Tuning a minibinder against a stress-response A/B barrel domain-containing protein

The starting design is a 79-residue helical minibinder, modelled with its third and fourth helices lying against a stress-response A/B barrel domain-containing protein.

Target sequence: MELCLAINLRMEHHVYFWLNEDRQTDHDRVFFEKGIEALLLSPNVASSHWGKPAATPERTVTDHSFDYAISLKFDSIESHKSYQEGDPIHDEFISEFKEWWSKVLVMDLA

Starting design: GKSEEEFERELALSEEQKEMLREFVRRAEANPDPQLLYEYFAKVKERFGAGGIALFNFMAAIKREYKAIVERKRREAAQ

The two are predicted to dock like this:
């Protein structure tokens, strides 16, 4: 291993979801929320939070138009990769919900 | 849409699901290995079906119990 001293870079993975207009019923919202809860069970995720737009004041730089967001912390880029590729918990969420959103925004930071 | 009461009844765990949850709790109490989460995800899908709100609702219950066990054991270890 050439990089035995490689730094395990902690990173955060933030995803914002805009659901389709035909996925806005109370049942749809609870279903999606249960999906998020299950997704965050993944052992690859070190810590997490999810929510809906907060009741903070609307400003010109504020975008409260999303329906849901998740914030995931990973202990390393490798854990993030394992979450994205081959994690059956992640794959089930994608399989169920990939046709539910019109827009998704991902912002990763380290 | 459905009333909140109808929705809550629809999401209630069955007796069979409660039994599997108790089994999970016993094993996690003995050893809270994160691999149990993948094991029970597969068991739940096989027994009760893949996809749908029922799978995710039951896994949310699993997550709640697992987190509670891990947190309690961490506190006890700090005593």
């Amino acid at each position: 291993m050439e990089l035995c001293l490689a730094i395990n870079l902690r990173m955060e993975h933030h995803v914002y979801f805009w659901l389709n207009e035909d996925r806005q019923t109370d049942h749809d919202r609870v279903f999606f929320e249960k999906g998020i809860e299950a997704l965050l069970l993944s052992p690859n995720v070190a810590s997490s939070h999810w929510g809906k737009p907060a009741a903070t004041p609307e400003r010109t730089v504020t975008d409260h138009s999303f329906d849901y967001a998740i914030s995931l912390k990973f202990d390393s880029i490798e854990s993030h990769k394992s979450y994205q590729e081959g994690d059956p918990i992640h794959d089930e969420f994608i399989s169920e919900f990939k046709e539910w959103w019109s827009k998704v925004l991902v912002m990763d930071l380290a | 849409g459905k009333s909140e009461e109808e929705f809550e009844r629809e999401l209630a765990l069955s007796e069979e699901q409660k039994e599997m949850l108790r089994e999970f709790v016993r094993r996690a109490e003995a050893n809270p290995d994160p691999q149990l989460l993948y094991e029970y995800f597969a068991k739940v899908k096989e027994r009760f079906g893949a996809g749908g709100i029922a799978l995710f609702n039951f896994m949310a219950a699993i997550k709640r119990e697992y987190k509670a066990i891990v947190e309690r054991k961490r506190r006890e270890a700090a005593q």

On binder helix 4, Phe56 nestles between target helices, among residues including Phe31, Gly35 and Phe97. Helix 3 covers the target's Pro43 and Pro88, while helix 1 reaches its His27 and Val30. All structures and binding effects here are computed estimates that would need testing by experiment. Each design edits the working design, the best one so far.

The first design makes Lys63Leu in helix 4 and is predicted to bind better. Lysine forms a salt bridge with target Glu37; leucine gives that up, stays against target Leu41 and reaches Pro43 and Ile89. This nonpolar patch seems to suit a hydrocarbon side chain. Leu63 enters the working design.

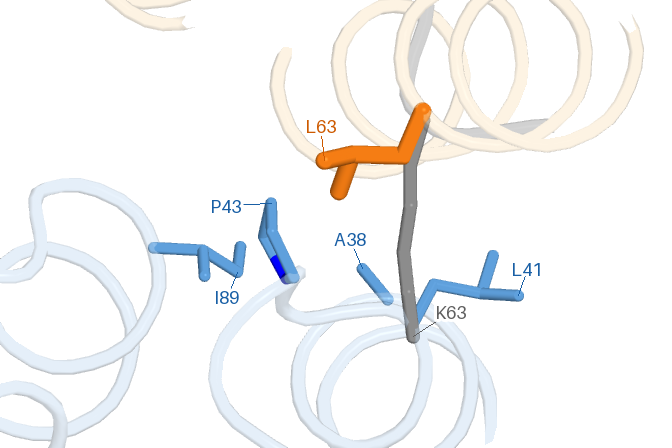
Lys63Leu near target Leu41, Pro43 and Ile89, with the old binder overlaid on the new pose (old side chain gray, new orange, target blue). The close-ups each come from a single predicted structure, whose polar contacts are dashed; the text follows the consensus of the predictions, so the two can differ.

Leu63Ile is expected to reduce affinity. Isoleucine still meets target Leu41 but loses Pro43 and Ile89, perhaps because branching nearer the backbone shortens its reach. Leucine stays.

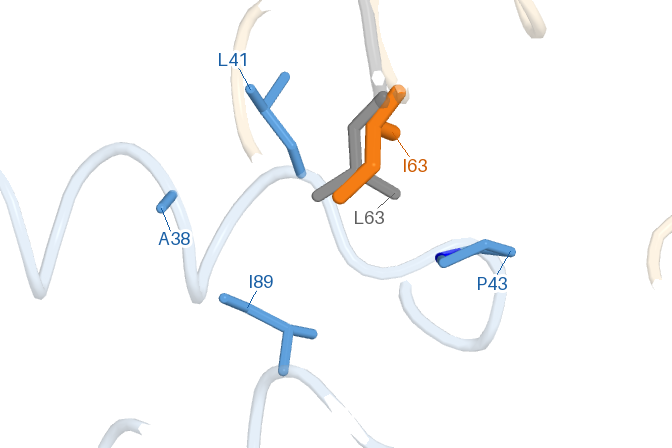
Leu63Ile beside target Leu41, Pro43 and Ile89.

Phe7Ile in helix 1 and Leu37Val in helix 3 are together predicted to be strongly beneficial. Ile7 keeps the ring's contacts with target His27 and Val30 and adds Asp26, while Val37 rests on target Pro43 as leucine does. Smaller nonpolar side chains may fit more comfortably, though neither edit can be credited alone. Both carry forward.

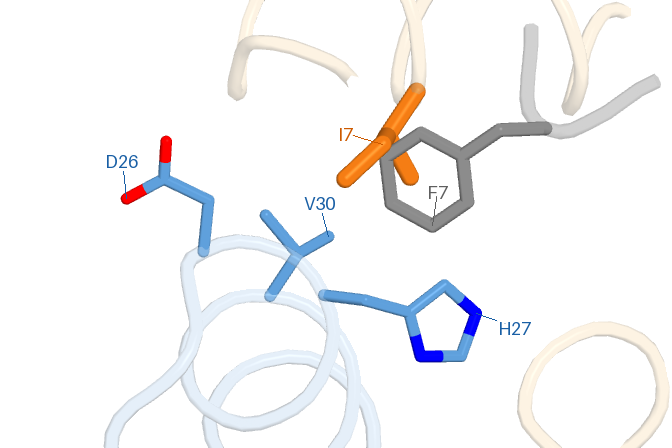
Phe7Ile near target Asp26, His27 and Val30, with the old binder overlaid on the new pose.

With Leu63Asn and Lys67Arg, both in helix 4, the design is predicted to bind worse. Asn63 hydrogen-bonds to the backbone of target Glu37 but loses Ala38 and Ile89, which leucine now touches. Position 67 shifts its hydrogen bonds from the target backbone at Ser42 and Val45 to Leu40 and Val45. The new bonds may not repay the lost packing, and neither edit is kept.

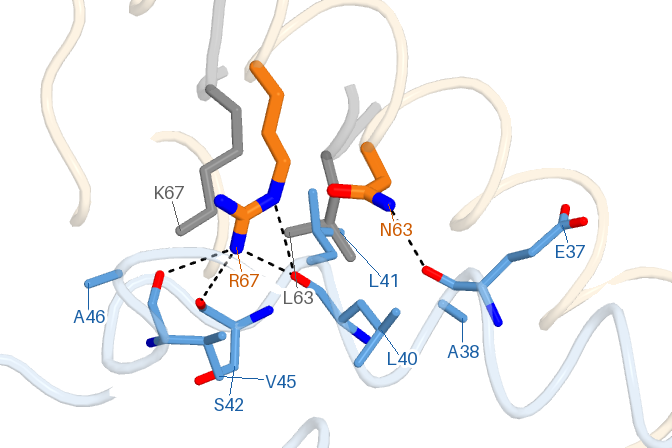
Leu63Asn and Lys67Arg among target Glu37, Leu40, Ser42 and Val45.

Pairing Leu63Phe with nearby Tyr66Phe is expected to reduce affinity sharply. Phe63 retains only target Leu41, and position 66 loses its light touch on target Pro43. The ring at 63 may fit poorly, but either edit could be responsible.

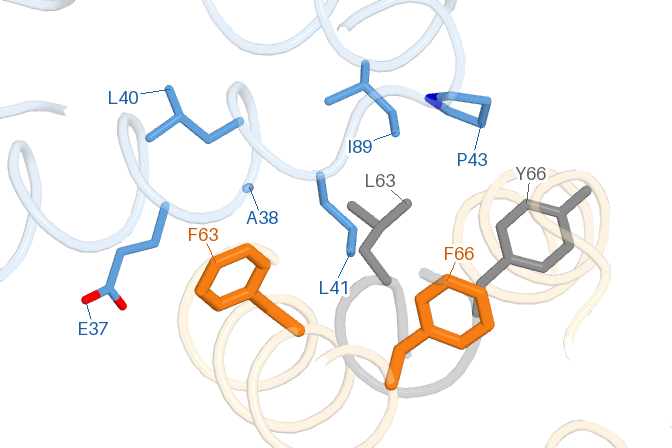
Leu63Phe and Tyr66Phe near target Leu41, Pro43 and Ile89.

Glu4Leu in helix 1 plus Phe56Ile makes binding much less likely, by the model. Leu4 stays on target Val30 and removes a negative charge near the target's Asp26 and Glu33, which ought to help. Ile56, however, keeps only target Glu92 and Glu96, losing the aromatic Phe31, Phe93 and Phe97 among others. That loss probably outweighs any electrostatic relief.

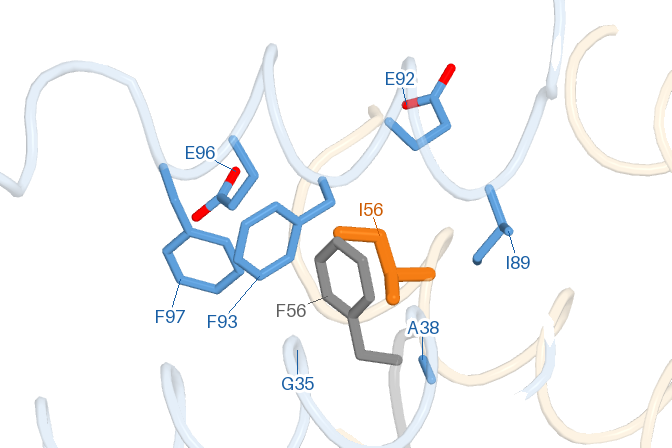
Phe56Ile among target Glu92, Phe93, Glu96 and Phe97.

The next design combines Pro34Tyr in helix 3 with Gly52Tyr in the following loop, and is predicted to bind far worse. Tyr34 still meets target Pro43, but position 52 trades a backbone hydrogen bond to target Glu96 for a glancing contact with Phe31, and the binder shifts. The loop may need glycine's small size and flexibility.

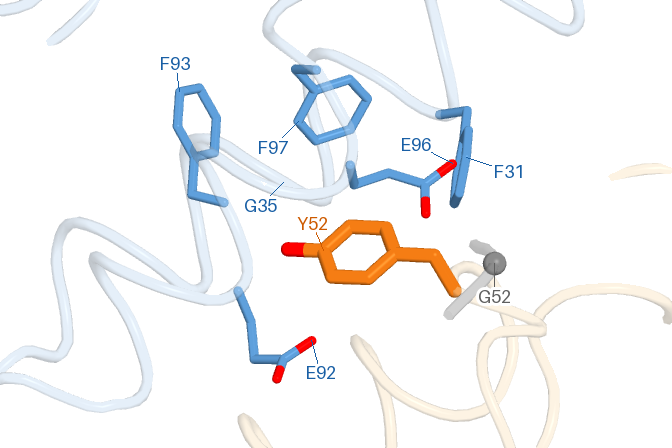
Gly52Tyr near target Phe31 and Glu96.

Tyr38Gln with Leu63Pro is predicted to be highly deleterious. In the working design, Tyr38 on helix 3 covers target Pro43 and Pro88. The edited binder cannot be placed reliably, so its contacts are unknown. Proline may distort helix 4, and removing the tyrosine ring may add to the cost.

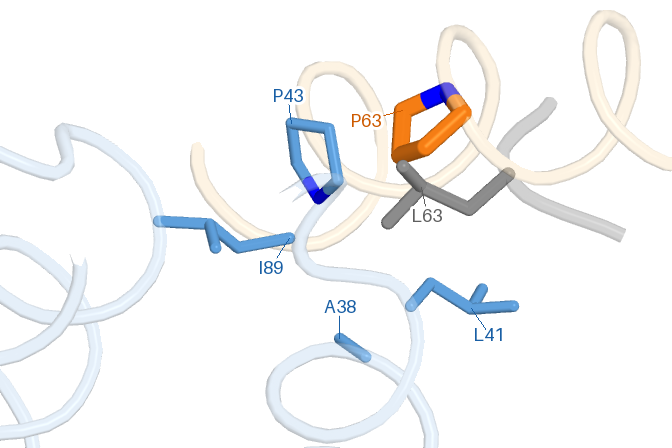
Leu63Pro with target Ala38, Leu41, Pro43 and Ile89.

Tyr66Phe alone is expected to reduce affinity greatly. Removing the hydroxyl ends a faint contact with target Pro43, and helix 1 contacts rearrange, but this hardly explains so large an effect. The edit could by itself account for the earlier result with Leu63Phe.

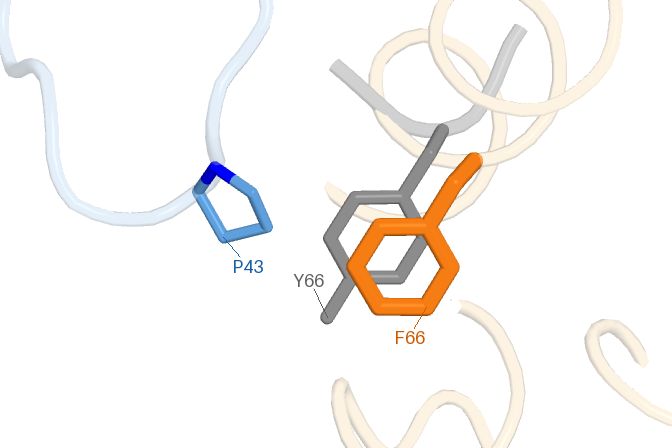
Tyr66Phe beside target Pro43.

A design carrying Ile7Asp is predicted to bind worse. Isoleucine lies against target Asp26, His27 and Val30, whereas aspartate finds no lasting partner. It offers less nonpolar surface and may be repelled by the target's Asp26.

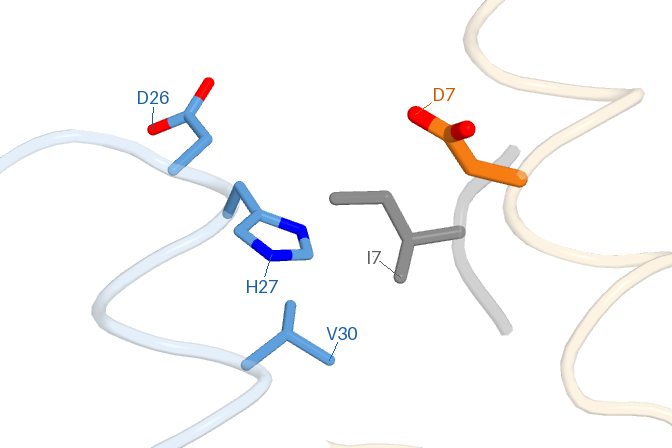
Ile7Asp near target Asp26, His27 and Val30.

After Lys67Leu, the model rates binding far less likely. Leucine preserves contact with target Leu41 but cannot donate lysine's hydrogen bonds to the target backbone at Ser42 and Val45. This loop appears to call for a polar tip as well as a hydrocarbon stem.

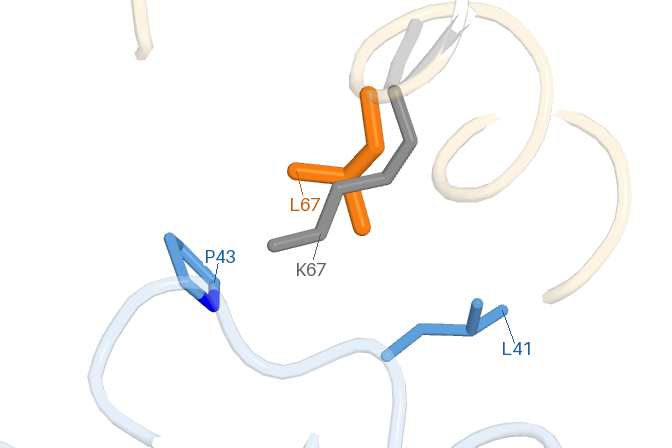
Lys67Leu near target Leu41 and Pro43, with the old binder overlaid on the new pose.

For Val37His, the predicted effect is strongly deleterious. Valine sits against target Pro43, which histidine only grazes. A larger, polar ring is probably a poor match for proline's nonpolar face, and the working design keeps valine.

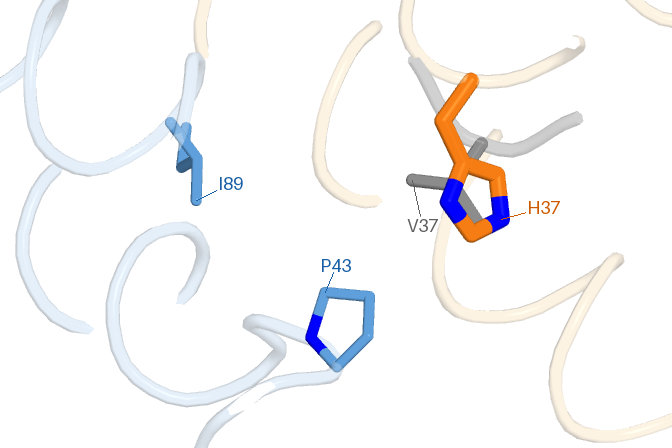
Val37His beside target Pro43 and Ile89.

Phe41Gln, in helix 3, is expected to enhance affinity. Phenylalanine contacts target Pro88, Ile89 and Glu92; glutamine keeps only Pro88 but also hydrogen-bonds to its backbone. A well-placed polar bond seems worth more here than broader packing. Gln41 joins the working design.

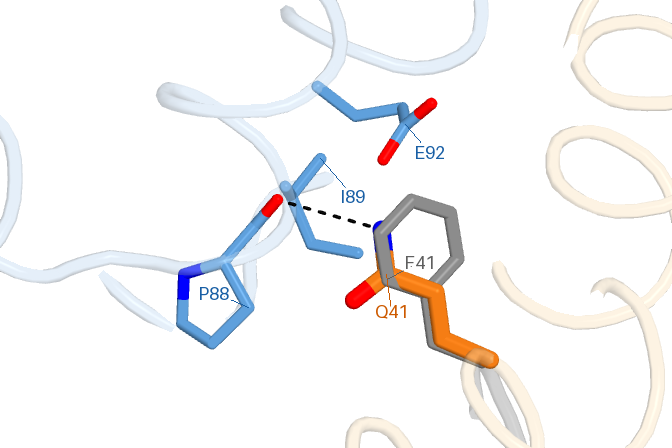
Phe41Gln near target Pro88, Ile89 and Glu92.

Gln41Leu and Phe56Ile give a design predicted to bind much worse. Leu41 touches target Pro88 without the hydrogen bond, Ile56 again loses the target's aromatic residues, and the binder moves. Both designs containing Phe56Ile fare badly, which implicates that edit without isolating it.

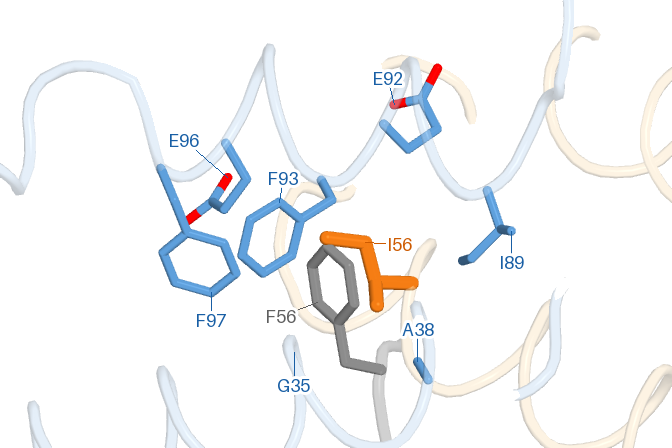
Phe56Ile with target Gly35, Glu92, Phe93 and Phe97.

Combining Ile7Gln with Leu63Ser is predicted to be deleterious. Gln7 holds only target His27. Ser63, like asparagine before it, bonds to the backbone of target Glu37 while losing Ala38 and Ile89. Reduced nonpolar contact at either site could explain the result.

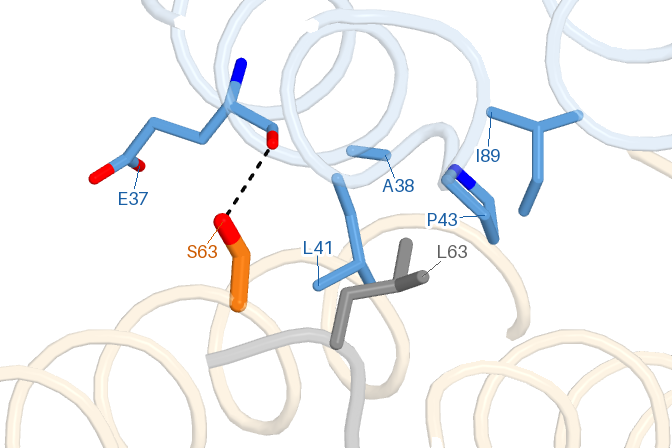
Leu63Ser near target Glu37, Ala38, Leu41 and Ile89.

Leu63Gly leaves the design less likely to bind, by the model. Without a side chain, the position loses target Ala38 and Ile89 and scarcely reaches Leu41. Glycine may also loosen the helix, and leucine is retained.

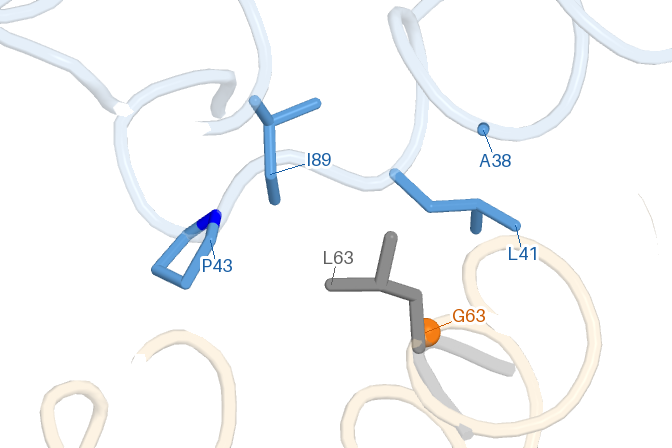
Leu63Gly beside target Ala38, Leu41 and Ile89.

Phe56His together with Tyr66Ile is expected to reduce affinity. Histidine keeps all of phenylalanine's partners except target Phe93, while Ile66 leaves target Pro43 and only brushes Leu41. A flat ring seems to fill the site at 56 better than isoleucine does, but the two edits' costs cannot be separated. Neither is kept.

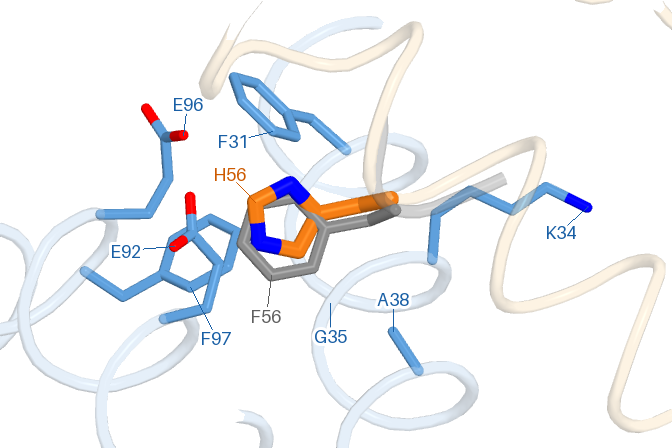
Phe56His among target Phe31, Lys34, Glu92 and Phe97.

The best design overall carries Phe7Ile, Leu37Val, Phe41Gln and Lys63Leu. It is predicted to bind far better than the start, with a confidently modelled interface.

Final design: GKSEEEIERELALSEEQKEMLREFVRRAEANPDPQLVYEYQAKVKERFGAGGIALFNFMAAILREYKAIVERKRREAAQ

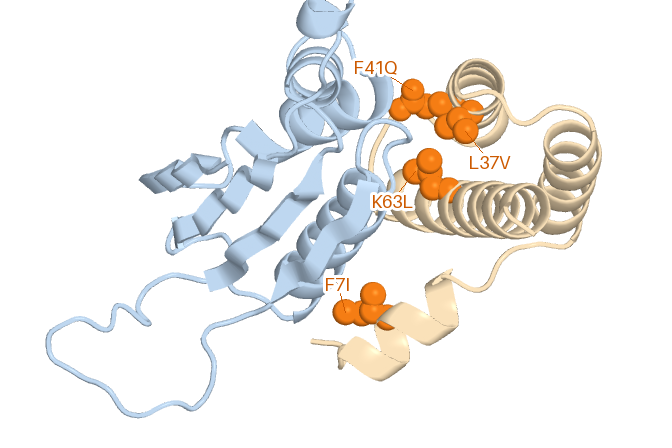
The final complex, with the target pale blue, the binder pale orange and side chains that differ from the start as orange spheres.

Against this target, the predictions favor a binder with phenylalanine at 56, set among the target's Phe31, Phe93 and Phe97, and leucine at 63, spanning its Ala38, Leu41 and Ile89. Compact nonpolar side chains, Ile7 and Val37, are favored as a pair for target Val30 and Pro43, respectively.

Around this packing, they favor hydrogen bonds from Gln41 to the backbone of target Pro88, from Lys67 to the backbone of target Ser42 and Val45, and from the Gly52 backbone to target Glu96. Tyrosine is preferred at binder position 66, for reasons the contacts leave unclear. The predictions argue against aspartate at 7, histidine at 37, leucine at 67 and replacing leucine at 63, even with its isomer. On the less direct evidence of paired edits, they also discourage adding bulk at 52 or removing the ring at 56.